# Substitutions at the interface of a nanobody and a YokE-like PH domain

The target is a YokE-like PH domain-containing protein from Mycoplasmatota, and the sequence used may represent one domain of it. Its binding site combines a glycine-rich loop bearing hydrophobic side chains with a strand of alternating lysines and phenylalanines, bordered by acidic residues.

Target sequence: MKIVDMIKQVEVKEQKTLSNPFKIGILPNDGGIIVGFPEAILEFDEDCFTIYTFDGLVKLVYEGFKFKFSFDDIKEVELGKYNFKDRYMKVVFDDDKFIAFNYHEKNKKYPNQAINMAKFFDLIERLSNN

Starting nanobody (VHH) sequence: QVQLQESGGGLVQAGGSLRLSCAASGSIPRIYSMGWYRQAPGKEREFVATIYYNGYTNYADSVKGRFTISRDNAKNTVYLQMNSLKPEDTAVYYCAVIDGNRDYRGGEPDYWGQGTQVTVSS

Computed backbone of the complex, before any changes:
Amino acid sequence: MKIVDMIKQVEVKEQKTLSNPFKIGILPNDGGIIVGFPEAILEFDEDCFTIYTFDGLVKLVYEGFKFKFSFDDIKEVELGKYNFKDRYMKVVFDDDKFIAFNYHEKNKKYPNQAINMAKFFDLIERLSNN
Amino acid sequence: QVQLQESGGGLVQAGGSLRLSCAASGSIPRIYSMGWYRQAPGKEREFVATIYYNGYTNYADSVKGRFTISRDNAKNTVYLQMNSLKPEDTAVYYCAVIDGNRDYRGGEPDYWGQGTQVTVSS
């Protein structure tokens, strides 16, 4: 499914325009807040980010499951390589719970994937280095 | 709102089995996960098992291999099959739900049932 189609599903169901949206894949981790391997759309502003998880194997459907996180609750951020193609981010919160996800840096049909992701990483890195 | 009704508790001999049920009513399909916690007299409430909307499960180490959680999506009901019961399993068992549309609040369940007593005699 194209990233723009995923964004459209979320915008229709939530009745809003998403801020800085980009696609992520949730990683399976012991004790992670979001379990399984859902594909998701992440949006963010200066104060918070929200993850909208999709269901399905062949056709991804947004059923309304979302998780909103405040940047103020972040304790630690880990960045790295997941495999040859993918990078990952792990965000640990003050209660030691976490989310982890991977992403592709580029998408030909959605150029904002790279732009929005770079903005998010710059923001997260500034907050974690204080 | 989500309302939770547990059933299936009772008295059973050690080595025996019980099946707990929890029916959820209200704003469905917003349920992200349904699970079970338990509290023995004089102890803190502890995690037992959870099942997520996508079928993934997680169990406390103390019950792995003996307890099985399952869900009937058509009925919005979760089951806890408890086999090889031990006296240490004696507790009030609580059904718990995490809402699929909420701000993160430390991973604590949003809704709790009233609890059902399980007593395992030697």
């Amino acid at each position: 499914m194209k990233i723009v189609d995923m964004i459209k599903q979320v915008e229709v169901k939530e009745q809003k325009t998403l801020s800085n949206p980009f696609k992520i894949g949730i990683l399976p981790n012991d004790g992670g807040i979001i379990v399984g391997f859902p594909e998701a759309i992440l949006e963010f502003d200066e104060d918070c980010f929200t993850i909208y998880t999709f269901d399905g194997l062949v056709k991804l459907v947004y059923e309304g499951f979302k998780f909103k996180f405040s940047f103020d609750d972040i304790k630690e951020v880990e960045l790295g390589k997941y495999n040859f193609k993918d990078r990952y981010m792990k965000v640990v919160f003050d209660d030691d719970k976490f989310i982890a996800f991977n992403y592709h840096e580029k998408n030909k049909k959605y150029p904002n994937q790279a732009i929005n992701m770079a903005k998010f990483f710059d923001l997260i890195e500034r907050l974690s280095n204080n | 709102q989500v309302q939770l009704q547990e059933s299936g508790g009772g008295l059973v001999q050690a080595g025996g089995s019980l099946r707990l049920s929890c029916a959820a009513s209200g704003s469905i399909p917003r349920i992200y996960s349904m699970g079970w916690y338990r509290q023995a007299p004089g102890k803190e409430r502890e995690f037992v098992a959870t099942i997520y909307y996508n079928g993934y499960t997680n169990y406390a180490d103390s019950v792995k291999g003996r307890f099985t959680i399952s869900r009937d999506n058509a009925k919005n009901t979760v089951y806890l099959q408890m086999n090889s019961l031990k006296p240490e399993d004696t507790a009030v068992y609580y059904c718990a739900v995490i809402d699929g549309n909420r701000d993160y609040r430390g991973g604590e369940p949003d809704y709790w049932g009233q609890g059902t007593q399980v007593t395992v005699s030697s």

Residues are numbered sequentially along each chain, without an antibody numbering scheme. All structures and binding outcomes are computational estimates, and none has been measured. Each trial makes substitutions in the template, meaning the best design so far, and is compared with it.

In the starting model, Tyr32 of the nanobody's CDR1 hydrogen-bonds to the backbone of target Val35 and rests against Phe65 and Phe67. In CDR2, Tyr52 meets target Val35, Tyr53 meets target Asp55 and Phe65, and Tyr56 meets target Gly36. In CDR3, Gly100 and Asn101 hydrogen-bond to target Lys66. Binder Tyr104 lies among target Ile33, Phe69, Asp95 and Lys97, with hydrogen bonds to Asp95 and the Lys68 backbone.

## Around target Phe65 and the adjoining strand

Trial 1 combines R30Y in CDR1 with G100W in CDR3 and is predicted to bind more weakly. In the template, Arg30 only grazes target Phe65, while Gly100 forms a backbone hydrogen bond with target Lys66. The variant cannot be placed reliably on the target. A bulky tryptophan may disturb the backbone pairing, although either substitution could be responsible.

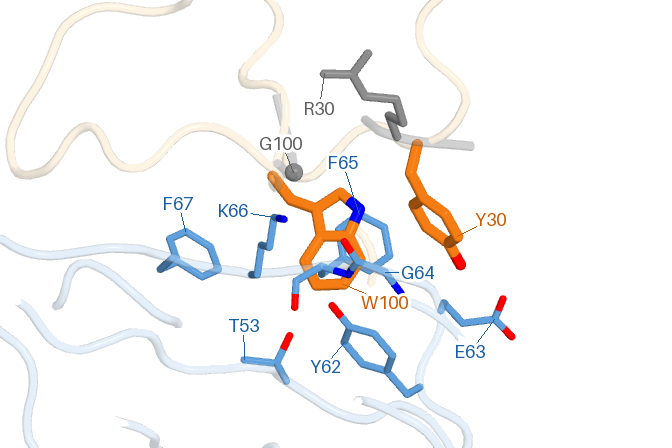
G100W and R30Y are laid onto the template's pose near target Glu63, Phe65 and Lys66, with old side chains in gray, new ones in orange and target residues in blue. In every panel, a dashed line is a polar contact in that particular model; the text goes by what most predictions agree on, which may be fewer bonds.

Trial 2, with Y53H in CDR2 and R102Y in CDR3, is predicted to bind much more tightly and becomes the template. Unlike Tyr53, His53 misses target Asp55, but it keeps Phe65 and adds Gly36 and Phe37. Binder Arg102 only skims the strand, whereas Tyr102 lies against target Phe67 and pairs with the backbones of Lys66 and Lys68. Binder Tyr32 gains contact with target Phe37 and a hydrogen bond to the Ile33 backbone, while binder Asn101 loses its hydrogen bond. Better strand pairing and a closer fit to the loop are both plausible causes.

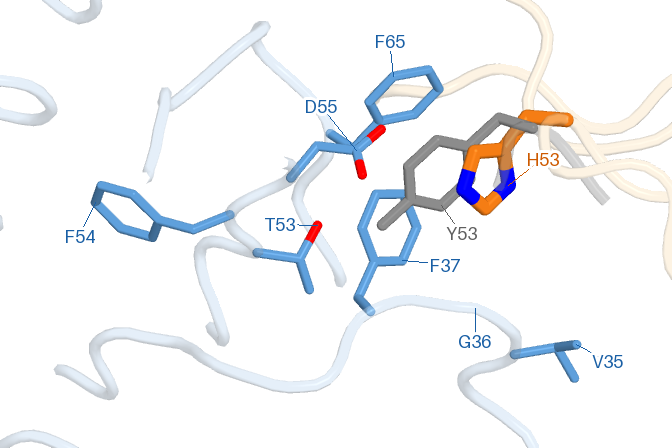
Y53H is shown with target Gly36, Phe37, Asp55 and Phe65.

Trial 3 introduces Y32R in CDR1, which the calculation strongly disfavors. Binder Tyr32 contacts target Phe37, Phe65 and Phe67 while hydrogen-bonding to the backbones of Ile33 and Val35. With arginine, no dependable binding mode emerges. A flexible, charged side chain probably cannot replace a ring that fits among phenylalanines and presents a hydroxyl to the loop.

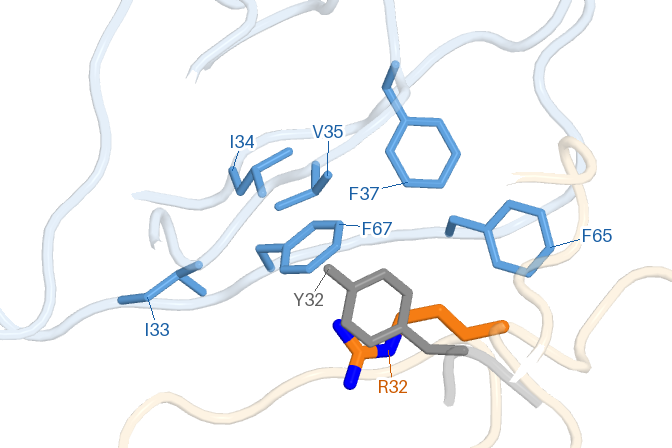
Y32R is shown among target Ile33, Val35, Phe37, Phe65 and Phe67.

## The glycine-rich loop and the patch around target Phe69

Trial 4 pairs H53R with Y104F and is expected to reduce affinity. Arg53 keeps target Phe65 and forms a salt bridge with Asp55, but gives up Gly36 and Phe37. Binder Phe104 retains the backbone pairing and the contacts with target Ile33, Phe69 and Phe93, but lacks the hydrogen bond to Asp95. A salt bridge between binder Arg30 and target Glu63 also disappears. The new charge pair apparently does not offset these losses.

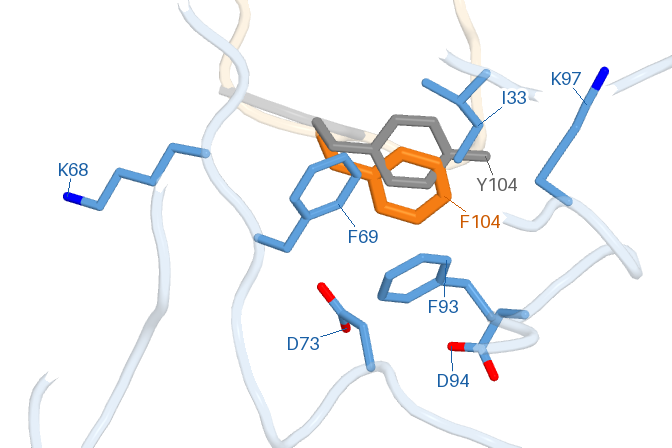
Y104F is shown with target Ile33, Phe69, Phe93 and Lys97.

In trial 5, Y52L in CDR2 and Y104E in CDR3 are together predicted to be highly damaging. The template's Tyr52 covers target Val35, and its Tyr104 covers the hydrophobic patch around target Phe69. The variant's position is uncertain. Burying a carboxylate on that patch, near target Asp95, is likely to be costly, and losing the ring at position 52 may contribute.

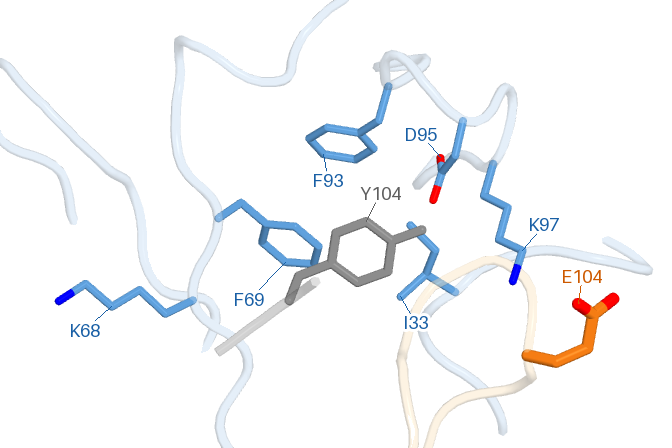
Y104E is overlaid on the template's pose beside target Ile33, Phe69, Phe93 and Asp95.

Trial 6 makes H53L alone and is predicted to bind far worse. His53 fits between target Gly36, Phe37 and Phe65, whereas leucine yields no convincing complex. Hydrophobicity therefore seems insufficient here, and the flat shape or polarity of histidine may matter.

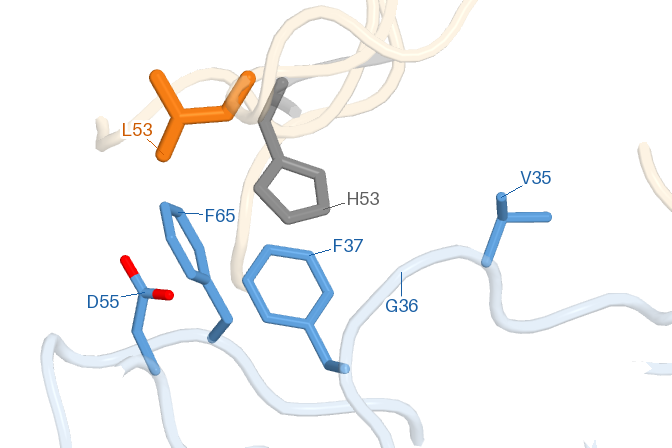
H53L is shown beside target Gly36, Phe37 and Phe65.

Trial 7 combines H53R with Y102D, and a large loss of affinity is expected. It replaces both the histidine against the target loop and the ring against target Phe67, leaving no reliable pose. Because Arg53 is compatible with a defined complex in trial 4, suspicion falls on Asp102, a residue generally poor at strand formation and hydrophobic packing. Its effect is not isolated, however.

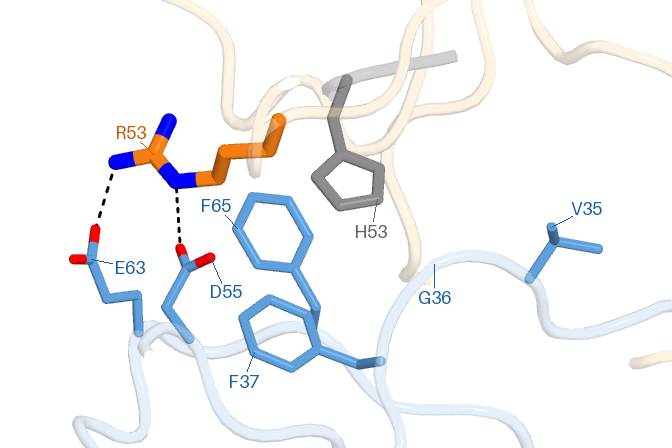
H53R is shown with target Phe37, Asp55, Glu63 and Phe65.

Trial 8, carrying G100R and Y104L in CDR3, is predicted to bind much more weakly. The original residues pair with the backbones of target Lys66 and Lys68, and the variant has no well-defined placement. Arginine may not fit where glycine does, or leucine may cover the patch less fully than tyrosine.

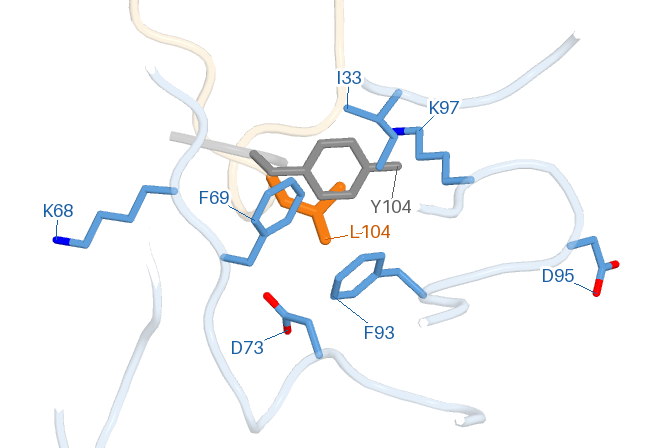
Y104L is shown near target Ile33, Lys68, Phe69 and Phe93.

Trial 9 introduces Y52V and Y104D, a pair heavily disfavored by the calculation. As in trial 5, the rings facing target Val35 and Phe69 are removed, and the model cannot settle on a binding mode. The similar result suggests that an aliphatic residue at 52 together with an acid at 104 suits this surface poorly.

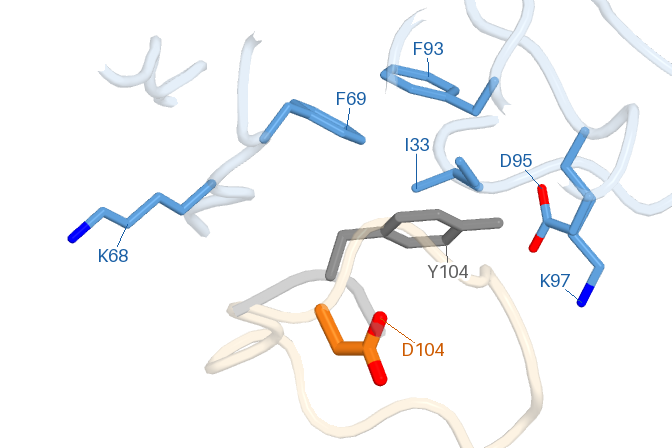
Y104D is shown with target Phe69, Phe93, Asp95 and Lys97.

In trial 10, Y104R alone is expected to reduce affinity sharply. Arg104 keeps the backbone bond to target Lys68, touches Phe69 and forms a salt bridge with Asp95, but loses Ile33 and Phe93. Binder Tyr56 and Tyr102 gain contacts, while His53 and Asp103 lose some. This single substitution suggests that aromatic coverage of the patch is worth more than a salt bridge at its edge.

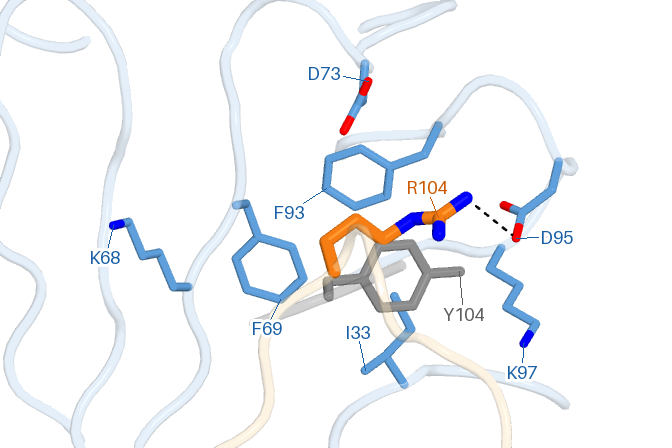
Y104R is shown among target Ile33, Phe69, Phe93 and Asp95.

Trial 11 makes I31G and Y32H in CDR1 and is predicted to bind far worse. Binder Ile31 only brushes target Phe65, but Tyr32 links the loop backbone to the phenylalanine cluster. No trustworthy complex is obtained. Histidine may be too short to make that link, and glycine may loosen CDR1.

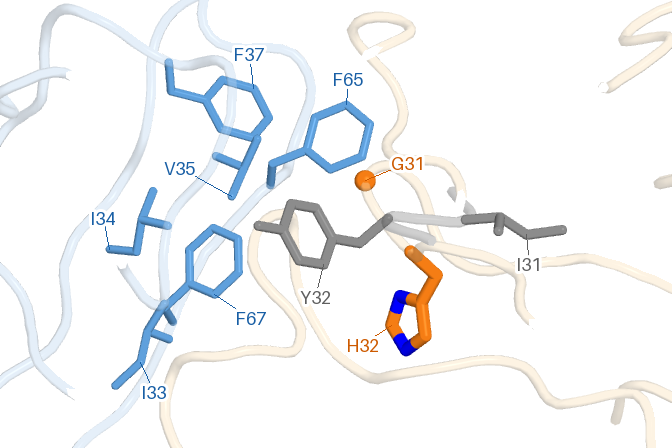
Y32H and I31G are superimposed on the template's pose near target Ile33, Val35, Phe37 and Phe65.

## The CDR2 rim and the CDR3 contacts

Trial 12 introduces N58R in CDR2, is predicted to bind better, and replaces the template from trial 2. Asn58 has no consistent contact, and Arg58 only just reaches target Gly31. Binder Arg30, Tyr56 and Tyr102 gain contacts with target Gly64, Asn29 and Ile33, respectively. Meanwhile, Arg30 loses its salt bridge, His53 leaves target Gly36, and Tyr104 loses its hydrogen bond to target Asp95. These mixed shifts do not clearly explain the gain.

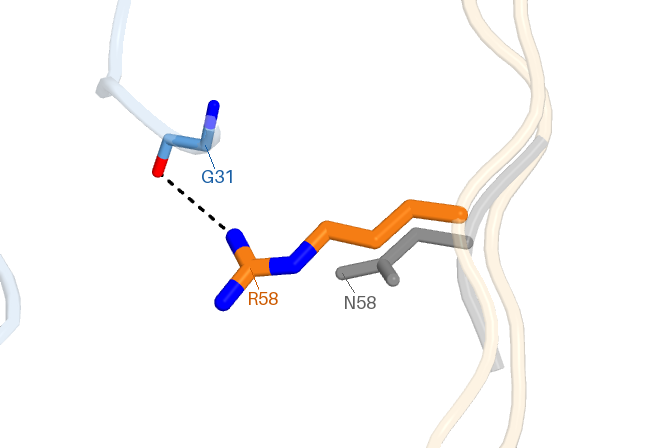
N58R is shown with target Gly31.

Trial 13 pairs Y102K with Y104W and is predicted to be severely damaging. Tyr102 pairs with the strand and contacts target Ile33, Phe67 and Phe69, whereas Lys102 keeps only a glancing contact with target Lys66. Binder Trp104 preserves its backbone bond and much of the packing, although it loses target Asp73 and Phe93. The larger disruption is at position 102, perhaps because lysine is unwelcome beside the target's lysines, but both substitutions may contribute.

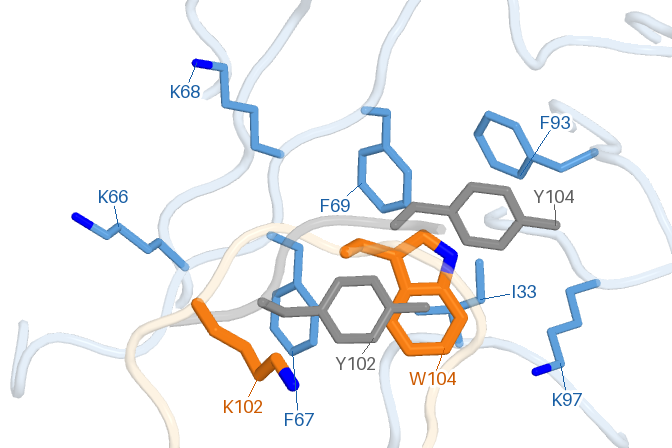
Y104W and Y102K are shown along target Lys66, Phe67, Lys68 and Phe69.

Trial 14, with R58I and Y104N, is predicted to bind far more weakly. Position 58 exchanges a marginal contact with target Gly31 for one with Val35. Binder Asn104 keeps the backbone bond to target Lys68 but none of the tyrosine's packing, and binder Tyr32 loses its bond to target Ile33. Backbone pairing at 104 appears insufficient by itself, although removing Arg58 probably also has a cost.

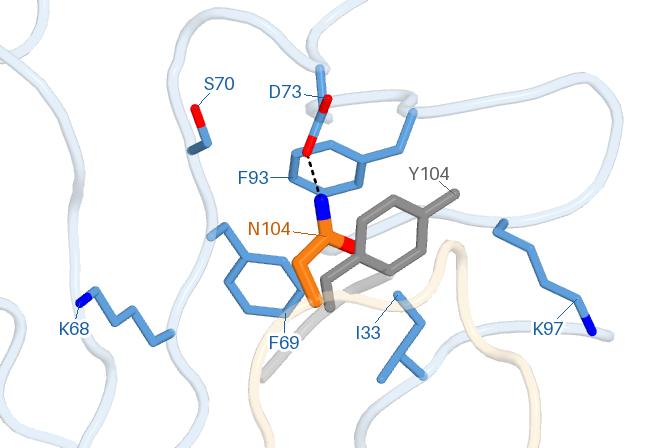
Y104N is shown with target Ile33, Lys68, Phe69 and Phe93.

Trial 15 combines N54K in CDR2 with I98T in CDR3. The pair is expected to enhance affinity and is carried forward. Asn54 lightly touches the target loop, whereas Lys54 rests against target Gly36 and forms a salt bridge with Asp55. Neither residue at position 98 makes a persistent contact. The salt bridge is the more visible explanation, but an indirect effect of Thr98 cannot be excluded.

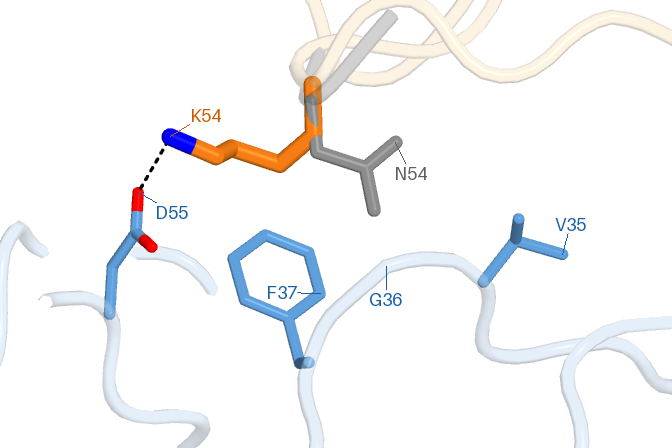
N54K is shown beside target Val35, Gly36, Phe37 and Asp55.

## The interface as a whole

The best design carries Y53H, N54K, N58R, I98T and R102Y. It is predicted to bind much more tightly than the starting nanobody, and its interface is modelled with confidence.

Final sequence: QVQLQESGGGLVQAGGSLRLSCAASGSIPRIYSMGWYRQAPGKEREFVATIYHKGYTRYADSVKGRFTISRDNAKNTVYLQMNSLKPEDTAVYYCAVTDGNYDYRGGEPDYWGQGTQVTVSS

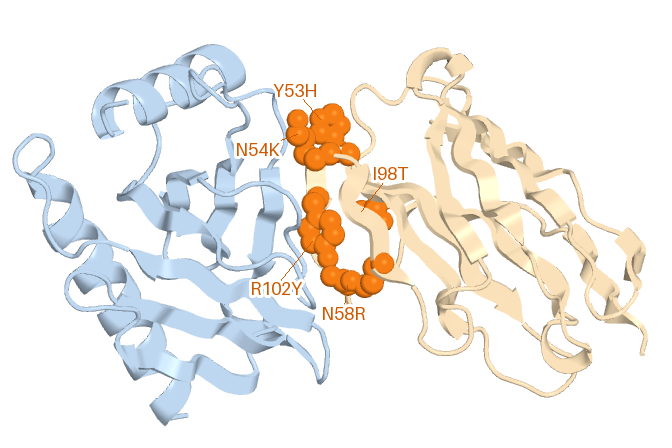
The whole complex is shown with the target in pale blue, the nanobody in pale orange and the side chains that differ from the start as orange spheres.

The predictions favor an interface carried by tyrosines at binder positions 32, 102 and 104. Tyr32 joins the target's loop backbone to its phenylalanine cluster. Tyr102 and Tyr104 cover the surface around target Ile33 and Phe69 and, along with binder Gly100, pair with the strand. In CDR2, the favored designs keep Tyr52 against target Val35 and place His53 against target Phe37 and Phe65. Positive charge appears useful at the rim, where Lys54 reaches target Asp55 and Arg58 approaches the glycine-rich loop.

The predictions disfavor arginine at 32 or 104 and leucine at 53, each tested alone. Every combination that replaces Gly100 or a tyrosine at 32, 52, 102 or 104 also fares worse, even with another aromatic residue. Overall, they favor preserving the tyrosine packing and backbone pairing, and adding charge pairs only where those contacts stay intact.